The surface that this nanobody covers is mostly helical: a hydrophobic patch with acidic residues at one end, a helix bearing arginine, glutamine and glutamate, and a loop near the end of the chain. It belongs to a metalloregulator of the ArsR/SmtB transcription factor family from Actinomycetes, and the sequence may be just one domain of that protein.

Target: MPEDDVFLALANPVRRRLLQLLAEGPRTAGDLADQFELSRPAVAEHLQVLRRAALVCDEPRGRQRHYHLTAEPLAQVGAW

Starting nanobody: QVQLVESGGGLVQPGGSLRLSCVDSRSNFRPLIRNWYRQAPGKERELVAALLLGGRTVYADSVKGRFTISRDNAKNTVYLQMRDLKPEDTAVYYCNLLISSRSGFEPWGQGTQVTVSS

Predicted starting complex, target first:
């Protein structure tokens, strides 16, 4: 996996905040934008950086995309 | 709340080694990502190393091959093993945990000074 993409993703406070929110459950870009004083396109750009780093995934559900944490790097809660 | 205590810094000659430790006094948190940052005088804080839940590690280019991040979950401790230290590694080193949060709370320690000087 591209290490530089993860490093870039984690260097930005907005993206760290997005990860904190997604750790609580899947959300749409609109739900995430409501938590920030940012436009939905701006949040979507941050989410694309997180997707490239393999930290989040998205899937369509009806007319909306739901974003969630990727199972491999972030979903292994309680791993020893 | 969460309290992080960094230790292990000090004065060392170029080429030397140090191991930094970061202890989280609250045992009920499971971090998503464990990080080490550093801040040199007059510069912005920069990410040095991160340890992801799956055990994957990432490093700044300037420290690859010289620094190793690790953890001991039984002790709630994150480590940064630093080898082949250089004067440009001189900084205050901060531990940081990314945790699940609706409020945006991101625990930080007070830092530990590393000085690399002959």

All structures and binding effects here are computed, and none is measured. Residues are numbered sequentially along each chain rather than by an antibody scheme. Every mutation is in the nanobody, either in its framework or in a binding loop (CDR1, CDR2 or CDR3). Each mutant is made from the running best, initially the starting design, and its mutations are carried forward only if it improves on that design.

What does Arg30→Leu do in CDR1?

Result: The predicted effect is neutral. Arg30 has no steady partner, and leucine only grazes target Gln76. Elsewhere, binder Tyr37 loses its hydrogen bonds to target Arg16 and the Leu10 backbone, and binder Arg56 loses its bond to the target's Pro2 backbone, which suggests that these bonds are dispensable.

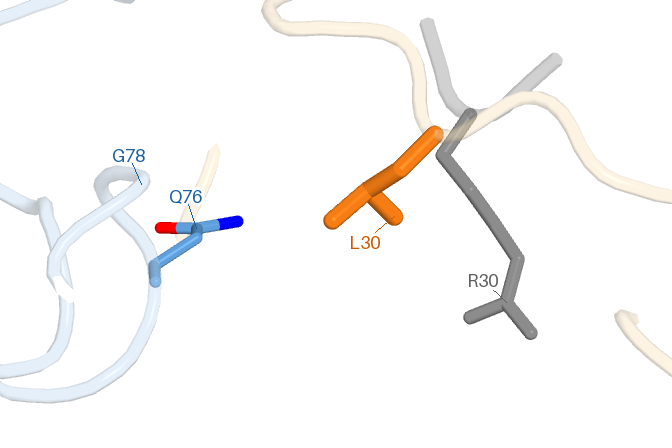
Arg30→Leu is shown near target Gln76 and Gly78, with the old side chain gray, the new one orange and the target residues blue. Only one of the repeated predictions is pictured each time, with dashes for its possible hydrogen bonds; only those that persist from model to model count as bonds in the text.

How does Val58→Arg + Gly104→Gln, spanning CDR2 and CDR3, fare?

Result: The pair is predicted to destabilize the complex. Val58 rests against target Glu3 and Val6, while Gly104 lies at the fringe of target Arg17 and Gln20. The mutant cannot be placed reliably, so its contacts are unknown. Either larger side chain could crowd the interface, and their effects cannot be separated.

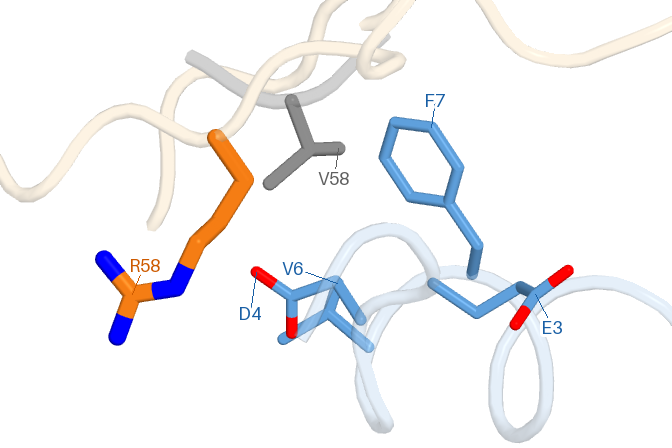
Val58→Arg is shown beside target Glu3, Asp4, Val6 and Phe7.

What follows when Ile33→Phe puts an aromatic ring in CDR1?

Result: The modelled interaction stays about as strong. Isoleucine touches target Leu10 and Leu74, whereas phenylalanine touches Leu10 and Leu55, and binder Arg56 loses its bond to target Pro2. Exchanging one hydrophobic neighbor for another appears to be an even trade.

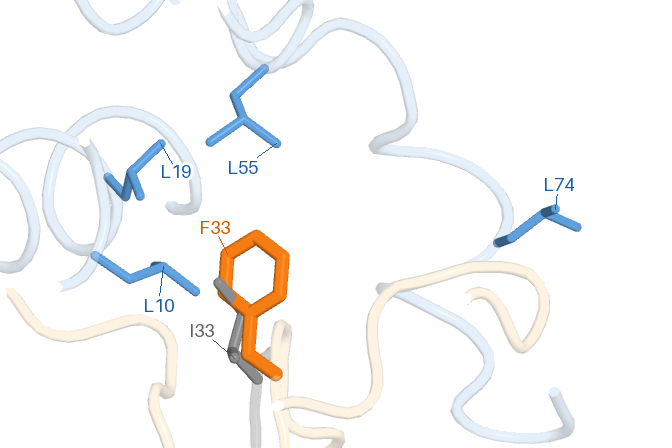
Ile33→Phe is shown among target Leu10, Leu19, Leu55 and Leu74.

What is the effect of Pro31→Ile in the same loop?

Result: It is expected to enhance affinity, and this mutant becomes the running best. Neither residue makes steady contact with the target, so the benefit is probably indirect. Binder Arg30 gains a hydrogen bond to the backbone of target Ala23, and binder Leu53 settles against target Ala71, although binder Tyr37 loses its hydrogen bonds. Proline restricts the backbone, and replacing it may let CDR1 present its other residues better.

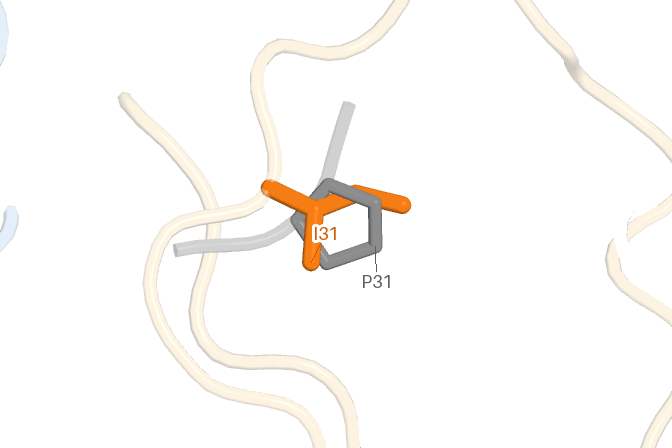
Pro31→Ile is shown with no target residue close enough to be drawn.

How does Ser101→Asn in CDR3 compare with the running best?

Result: Predicted affinity is essentially unchanged, and serine stays. Ser101 hydrogen bonds through its backbone to target Glu24, while asparagine only brushes target Arg17 and Gln20. Binder Leu52 gains contact with target Leu55, which may offset the lost bond.

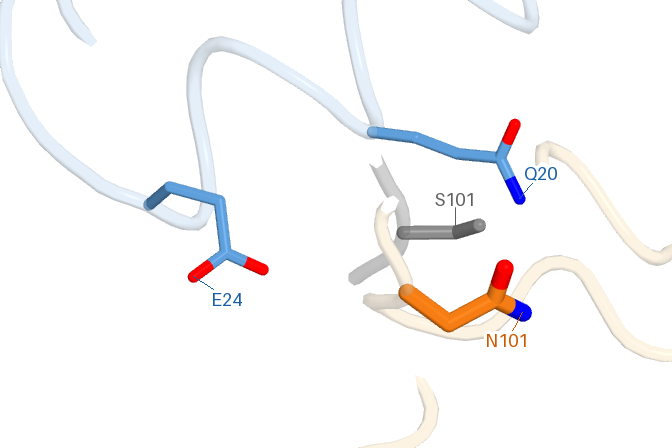
Ser101→Asn is shown near target Gln20 and Glu24.

What happens with Glu106→Gly, toward the end of CDR3?

Result: The predicted effect is strongly negative. Glu106 forms a salt bridge with target Arg16, and the glycine mutant has no dependable binding geometry. The charge pair probably anchors CDR3, although the extra backbone freedom of glycine could add to the damage.

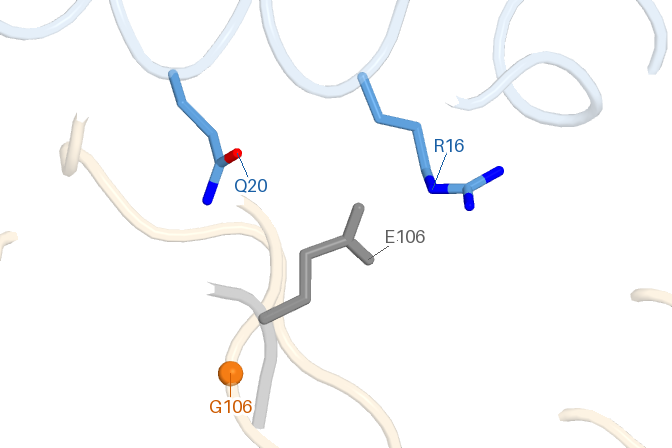
Glu106→Gly is shown with target Arg16 and Gln20, the mutant laid onto the earlier design's pose.

What does Ile33→Leu + Gly104→Arg do across CDR1 and CDR3?

Result: The modelled interaction gets weaker. Leucine keeps the contact that isoleucine makes with target Leu10. Arg104 finds no steady partner where glycine skims target Arg17 and Gln20, and binder Ser101 loses its backbone bond to target Glu24. The visible disturbance is in CDR3, but this pair alone cannot assign the blame.

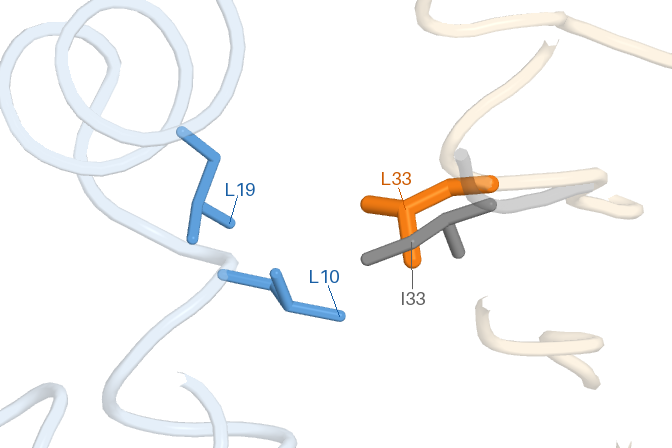
Ile33→Leu is shown beside target Leu10 and Leu19.

What does Gly104→Arg do on its own?

Result: It is expected to reduce affinity, so it could account for the preceding result without the leucine. Here the arginine lies against target Arg17, and the bond from binder Ser101 to target Glu24 is again missing. Neighboring positive charges may be unfavorable, but the repeated loss of that bond suggests that the loop's shape depends on a small, flexible glycine.

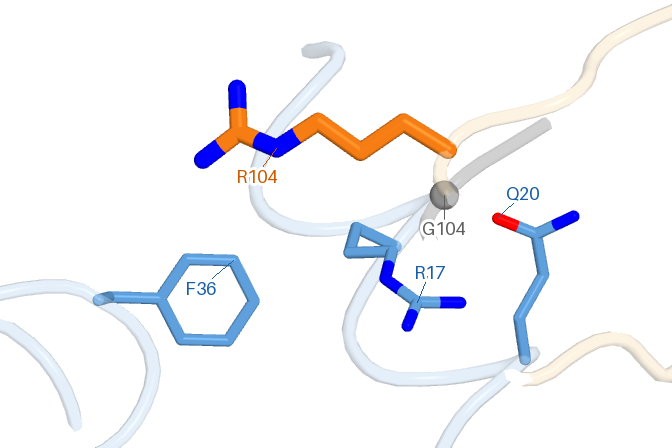
Gly104→Arg is shown with target Arg17, Gln20 and Phe36.

How does the complex respond to Gly104→Leu + Glu106→Asn in CDR3?

Result: This mutant is predicted to destabilize it severely. Its placement is too uncertain to give contacts, but neutral asparagine cannot reproduce the salt bridge to target Arg16, and leucine adds bulk near target Arg17 and Gln20. The outcome fits a need for negative charge at binder position 106, though either mutation may contribute.

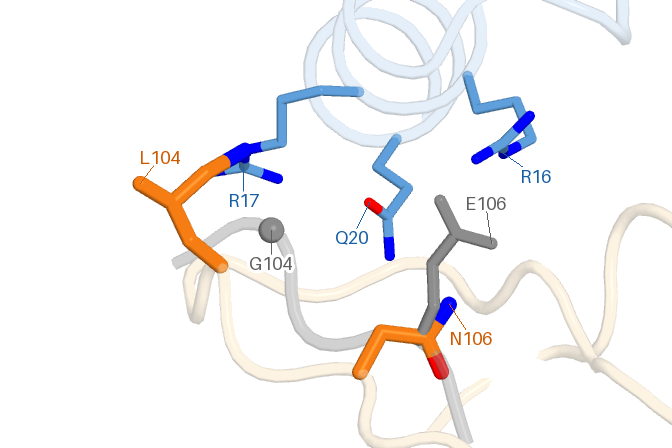
Gly104→Leu + Glu106→Asn is shown near target Arg16, Arg17 and Gln20.

What comes of Leu98→Thr, earlier in CDR3?

Result: The modelled interaction gets much weaker. Leucine nestles against target Arg16, Leu19 and Gln20, on one face of a helix, whereas threonine scarcely reaches Arg16 and Gln20. Arginine and glutamine have hydrocarbon stems that can form a hydrophobic seat alongside a leucine, and the shorter, more polar threonine probably leaves that seat underfilled.

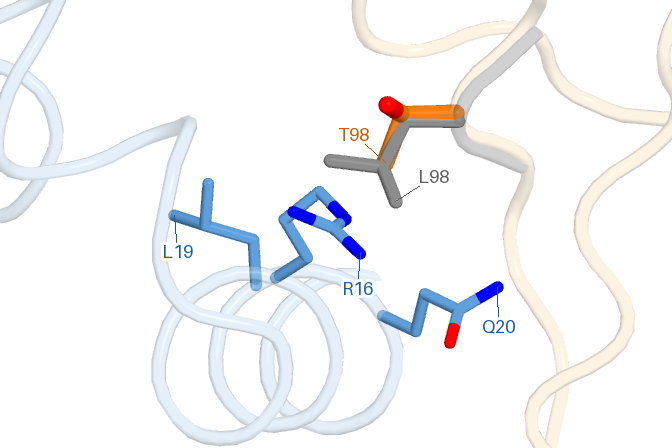
Leu98→Thr is shown against target Arg16, Leu19 and Gln20.

And what of Leu98→Ala?

Result: Alanine is expected to hurt badly. Only a methyl group remains where leucine meets target Arg16, Leu19 and Gln20, and no trustworthy arrangement of the complex emerges. Taken with threonine, this suggests that being nonpolar is not enough and that the position also needs reach.

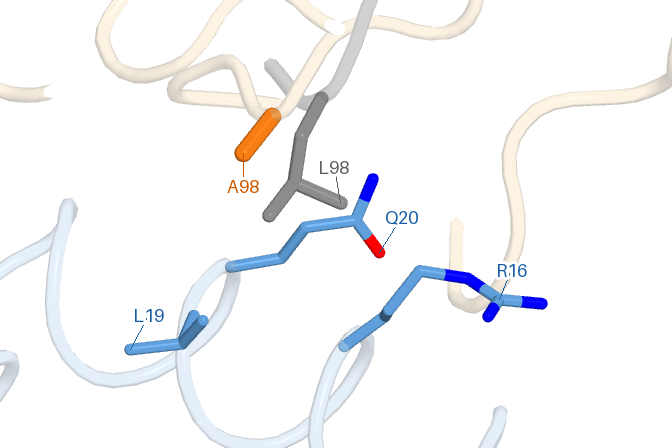
Leu98→Ala is shown with target Arg16, Leu19 and Gln20.

What changes when Arg102→Ser takes a charge out of CDR3?

Result: Little changes in predicted stability, and arginine stays. Arg102 lies along target Glu24 and forms a salt bridge with it, but also sits near the like charge of target Arg27. Serine gives up both attraction and repulsion, and its backbone hydrogen bonds to target Arg17. These changes may roughly cancel, so a salt bridge is best judged together with its surroundings.

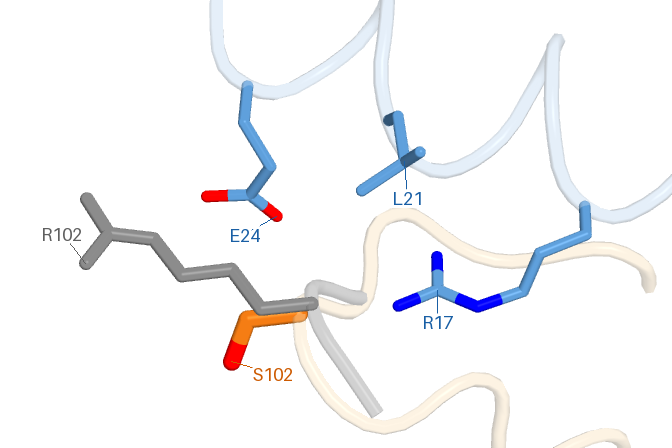
Arg102→Ser is shown near target Arg17, Leu21 and Glu24.

How does Val58→Arg + Phe105→Ser, in CDR2 and CDR3, turn out?

Result: The predicted effect is large and negative. In the running best, Val58 contacts target Glu3, Val6 and Phe7, and the backbone of binder Phe105 bonds to target Gln20. The mutant's position on the target is unresolved. Arginine may suit the largely hydrophobic site poorly, and losing the phenyl ring may unsettle CDR3, but neither mutation is tested alone.

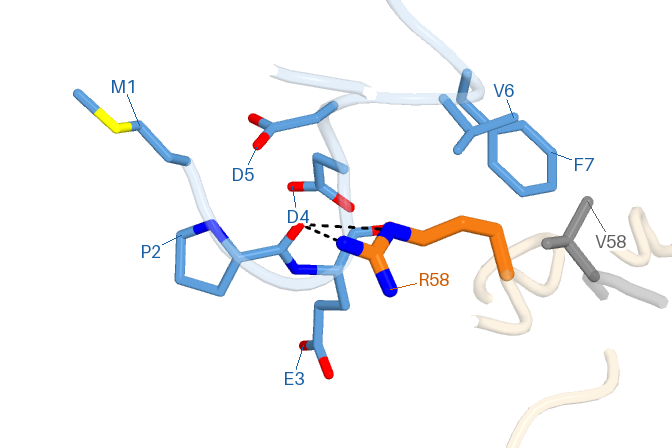
Val58→Arg is shown beside the target's first residues, including Glu3, Val6 and Phe7.

What does Leu53→Ser do in CDR2?

Result: It is predicted to stabilize the complex, and it joins Ile31 in the running best. Leucine's contact with target Ala71 gives way to a hydrogen bond from serine to the backbone of target Ala75. Binder Ile33 and Leu52 gain contact with target Leu74 and Pro73 respectively, and binder Tyr37 regains its bond to target Arg16. A small hydroxyl side chain suits exposed loop backbone and may let its hydrophobic neighbors draw closer.

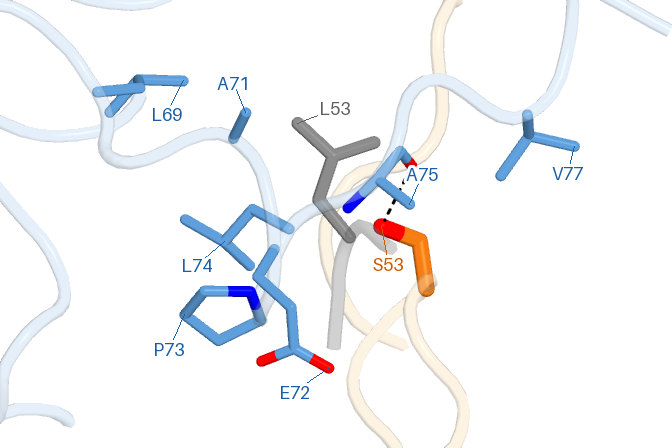
Leu53→Ser is shown along the target loop containing Ala71, Pro73, Leu74 and Ala75.

What is the outcome of Ile33→Val + Ser100→Ala, in CDR1 and CDR3?

Result: The modelled interaction gets stronger, and both mutations enter the running best. Valine keeps contact with target Leu10 but lets go of Leu74. Alanine exchanges serine's hydrogen bond to target Glu24 for nonpolar contact with target Ala23, and the binder's framework Leu47 now reaches target Ala11. Smaller side chains may allow a closer fit, but the credit belongs to the pair.

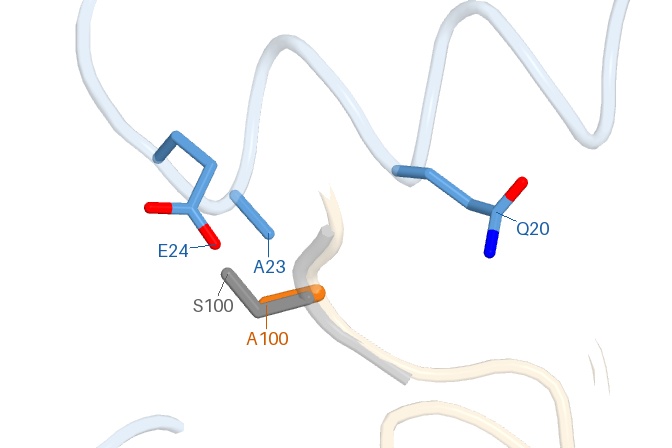
Ser100→Ala is shown near target Gln20, Ala23 and Glu24.

What happens when Ala100→Arg places a positive charge at that CDR3 site?

Result: It is expected to reduce affinity sharply. Arginine keeps the contact with target Ala23 and adds packing and a salt bridge with Glu24. However, binder Arg30 loses its bond to target Ala23, binder Leu32 leaves target Leu19, and the backbone bond between binder Ser101 and target Gln20 disappears. The long side chain seems to displace more than its charge pair repays.

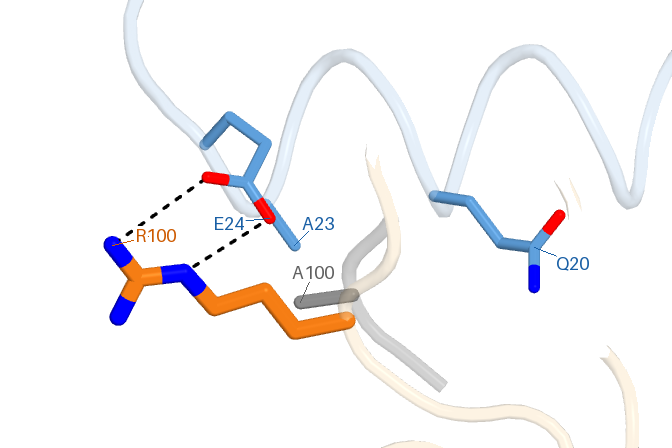
Ala100→Arg is shown beside target Gln20, Ala23 and Glu24.

How does Ala100→Trp behave in the same place?

Result: Tryptophan is predicted to destabilize the complex greatly. It covers target Glu24 as well as Ala23, but binder Arg30 again loses its bond. Target Arg16 also loses its packing with binder Tyr37 and its hydrogen bond with binder Asn96. Since charged and aromatic replacements fare alike, size is the likely problem.

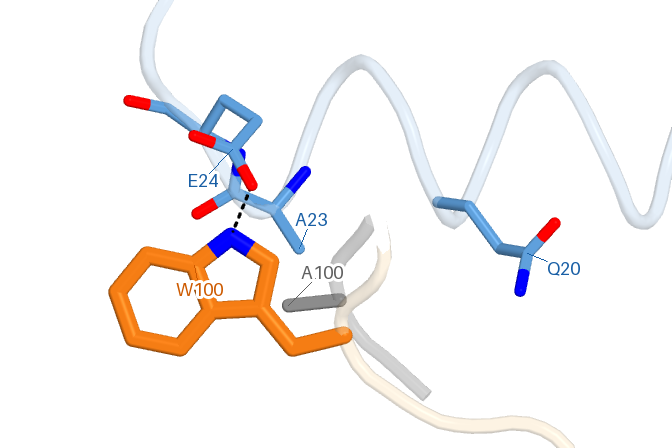
Ala100→Trp is shown with target Gln20, Ala23 and Glu24.

What follows from Asn35→Gly + Tyr59→Ile, in CDR1 and CDR2?

Result: The modelled interaction becomes far weaker. Asn35 only grazes target Arg16 and glycine has no steady contact, while both residues at binder position 59 lightly touch target Phe7. These small differences do not explain so large a loss. Elsewhere, binder Leu32 parts from target Leu19, binder Ser53 loses its bond to target Ala75, and binder Lys64 loses its salt bridge with target Asp4. One or both original residues may support the shape of the binding face.

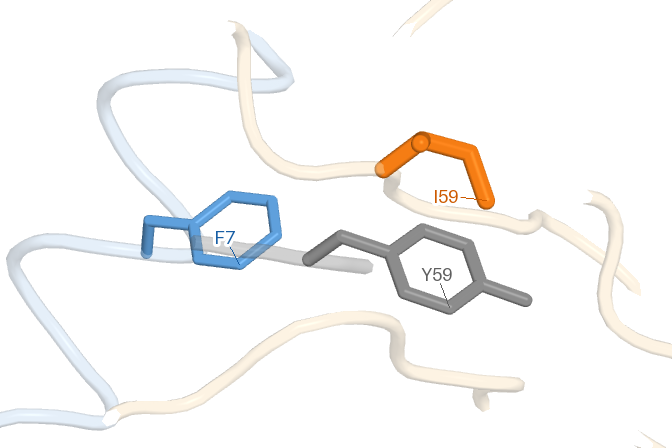
Tyr59→Ile is shown next to target Phe7.

What does Arg30→Asn + Ser101→His do in CDR1 and CDR3?

Result: The combination is expected to hurt a great deal. In the running best, Arg30 bonds to the backbone of target Ala23, while Ser101 sits against target Gln20 and uses its backbone to bond with target Arg17, Gln20 and Glu24. Asn30 merely brushes target Val77, Gly78 and Trp80, and His101 only skims target Gln20 and Glu24. Binder Ala100 also leaves target Ala23, and binder Asn96 loses its bond to target Arg16. The hold on this helix appears to loosen, through either mutation or both.

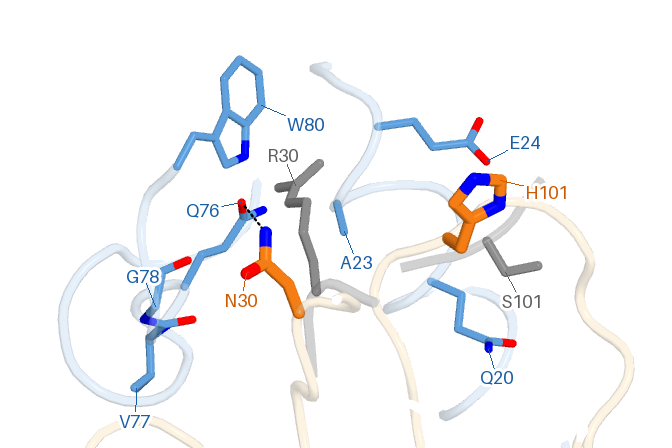
Arg30→Asn + Ser101→His is shown with target residues including Gln20, Ala23, Glu24, Val77, Gly78 and Trp80.

The best design overall carries Pro31→Ile + Ile33→Val + Leu53→Ser + Ser100→Ala. Its modelled interaction is much stronger than that of the starting design, and its interface is predicted with confidence.

Final nanobody: QVQLVESGGGLVQPGGSLRLSCVDSRSNFRILVRNWYRQAPGKERELVAALLSGGRTVYADSVKGRFTISRDNAKNTVYLQMRDLKPEDTAVYYCNLLIASRSGFEPWGQGTQVTVSS

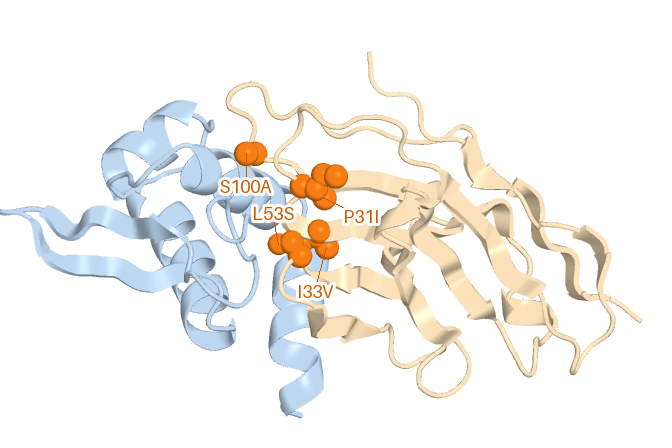
The whole final complex is shown with the target pale blue, the binder pale orange and the side chains that differ from the start as orange spheres.

The predictions favor a binder whose CDR3 lies close against the target helix running from Arg16 to Glu24. The clearest needs are a leucine-sized hydrophobic side chain at binder position 98 and an acidic one at 106, both meeting target Arg16. Small residues suit the loop between them: alanine at 100, glycine at 104 and serine at 101, whose backbone bonds to the helix, although asparagine is tolerated there in an earlier design. The salt bridge from binder Arg102 appears optional.

Elsewhere, the favored design covers target Val6, Phe7 and Leu10 with the binder's nonpolar Val33, Leu47, Leu52 and Val58. Serine is preferred to leucine at binder position 53, facing the target's loop backbone, and isoleucine to proline at 31, with the neighboring Arg30 then reaching target Ala23. The predictions argue against bulk at binder positions 100 and 104, shortening 98 and removing the charge at 106. They also caution, from paired mutations only, against arginine at 58 and against disturbing binder Asn35, Tyr59 or Phe105. On this surface, a close overall fit is predicted to be worth more than an extra contact from a larger side chain.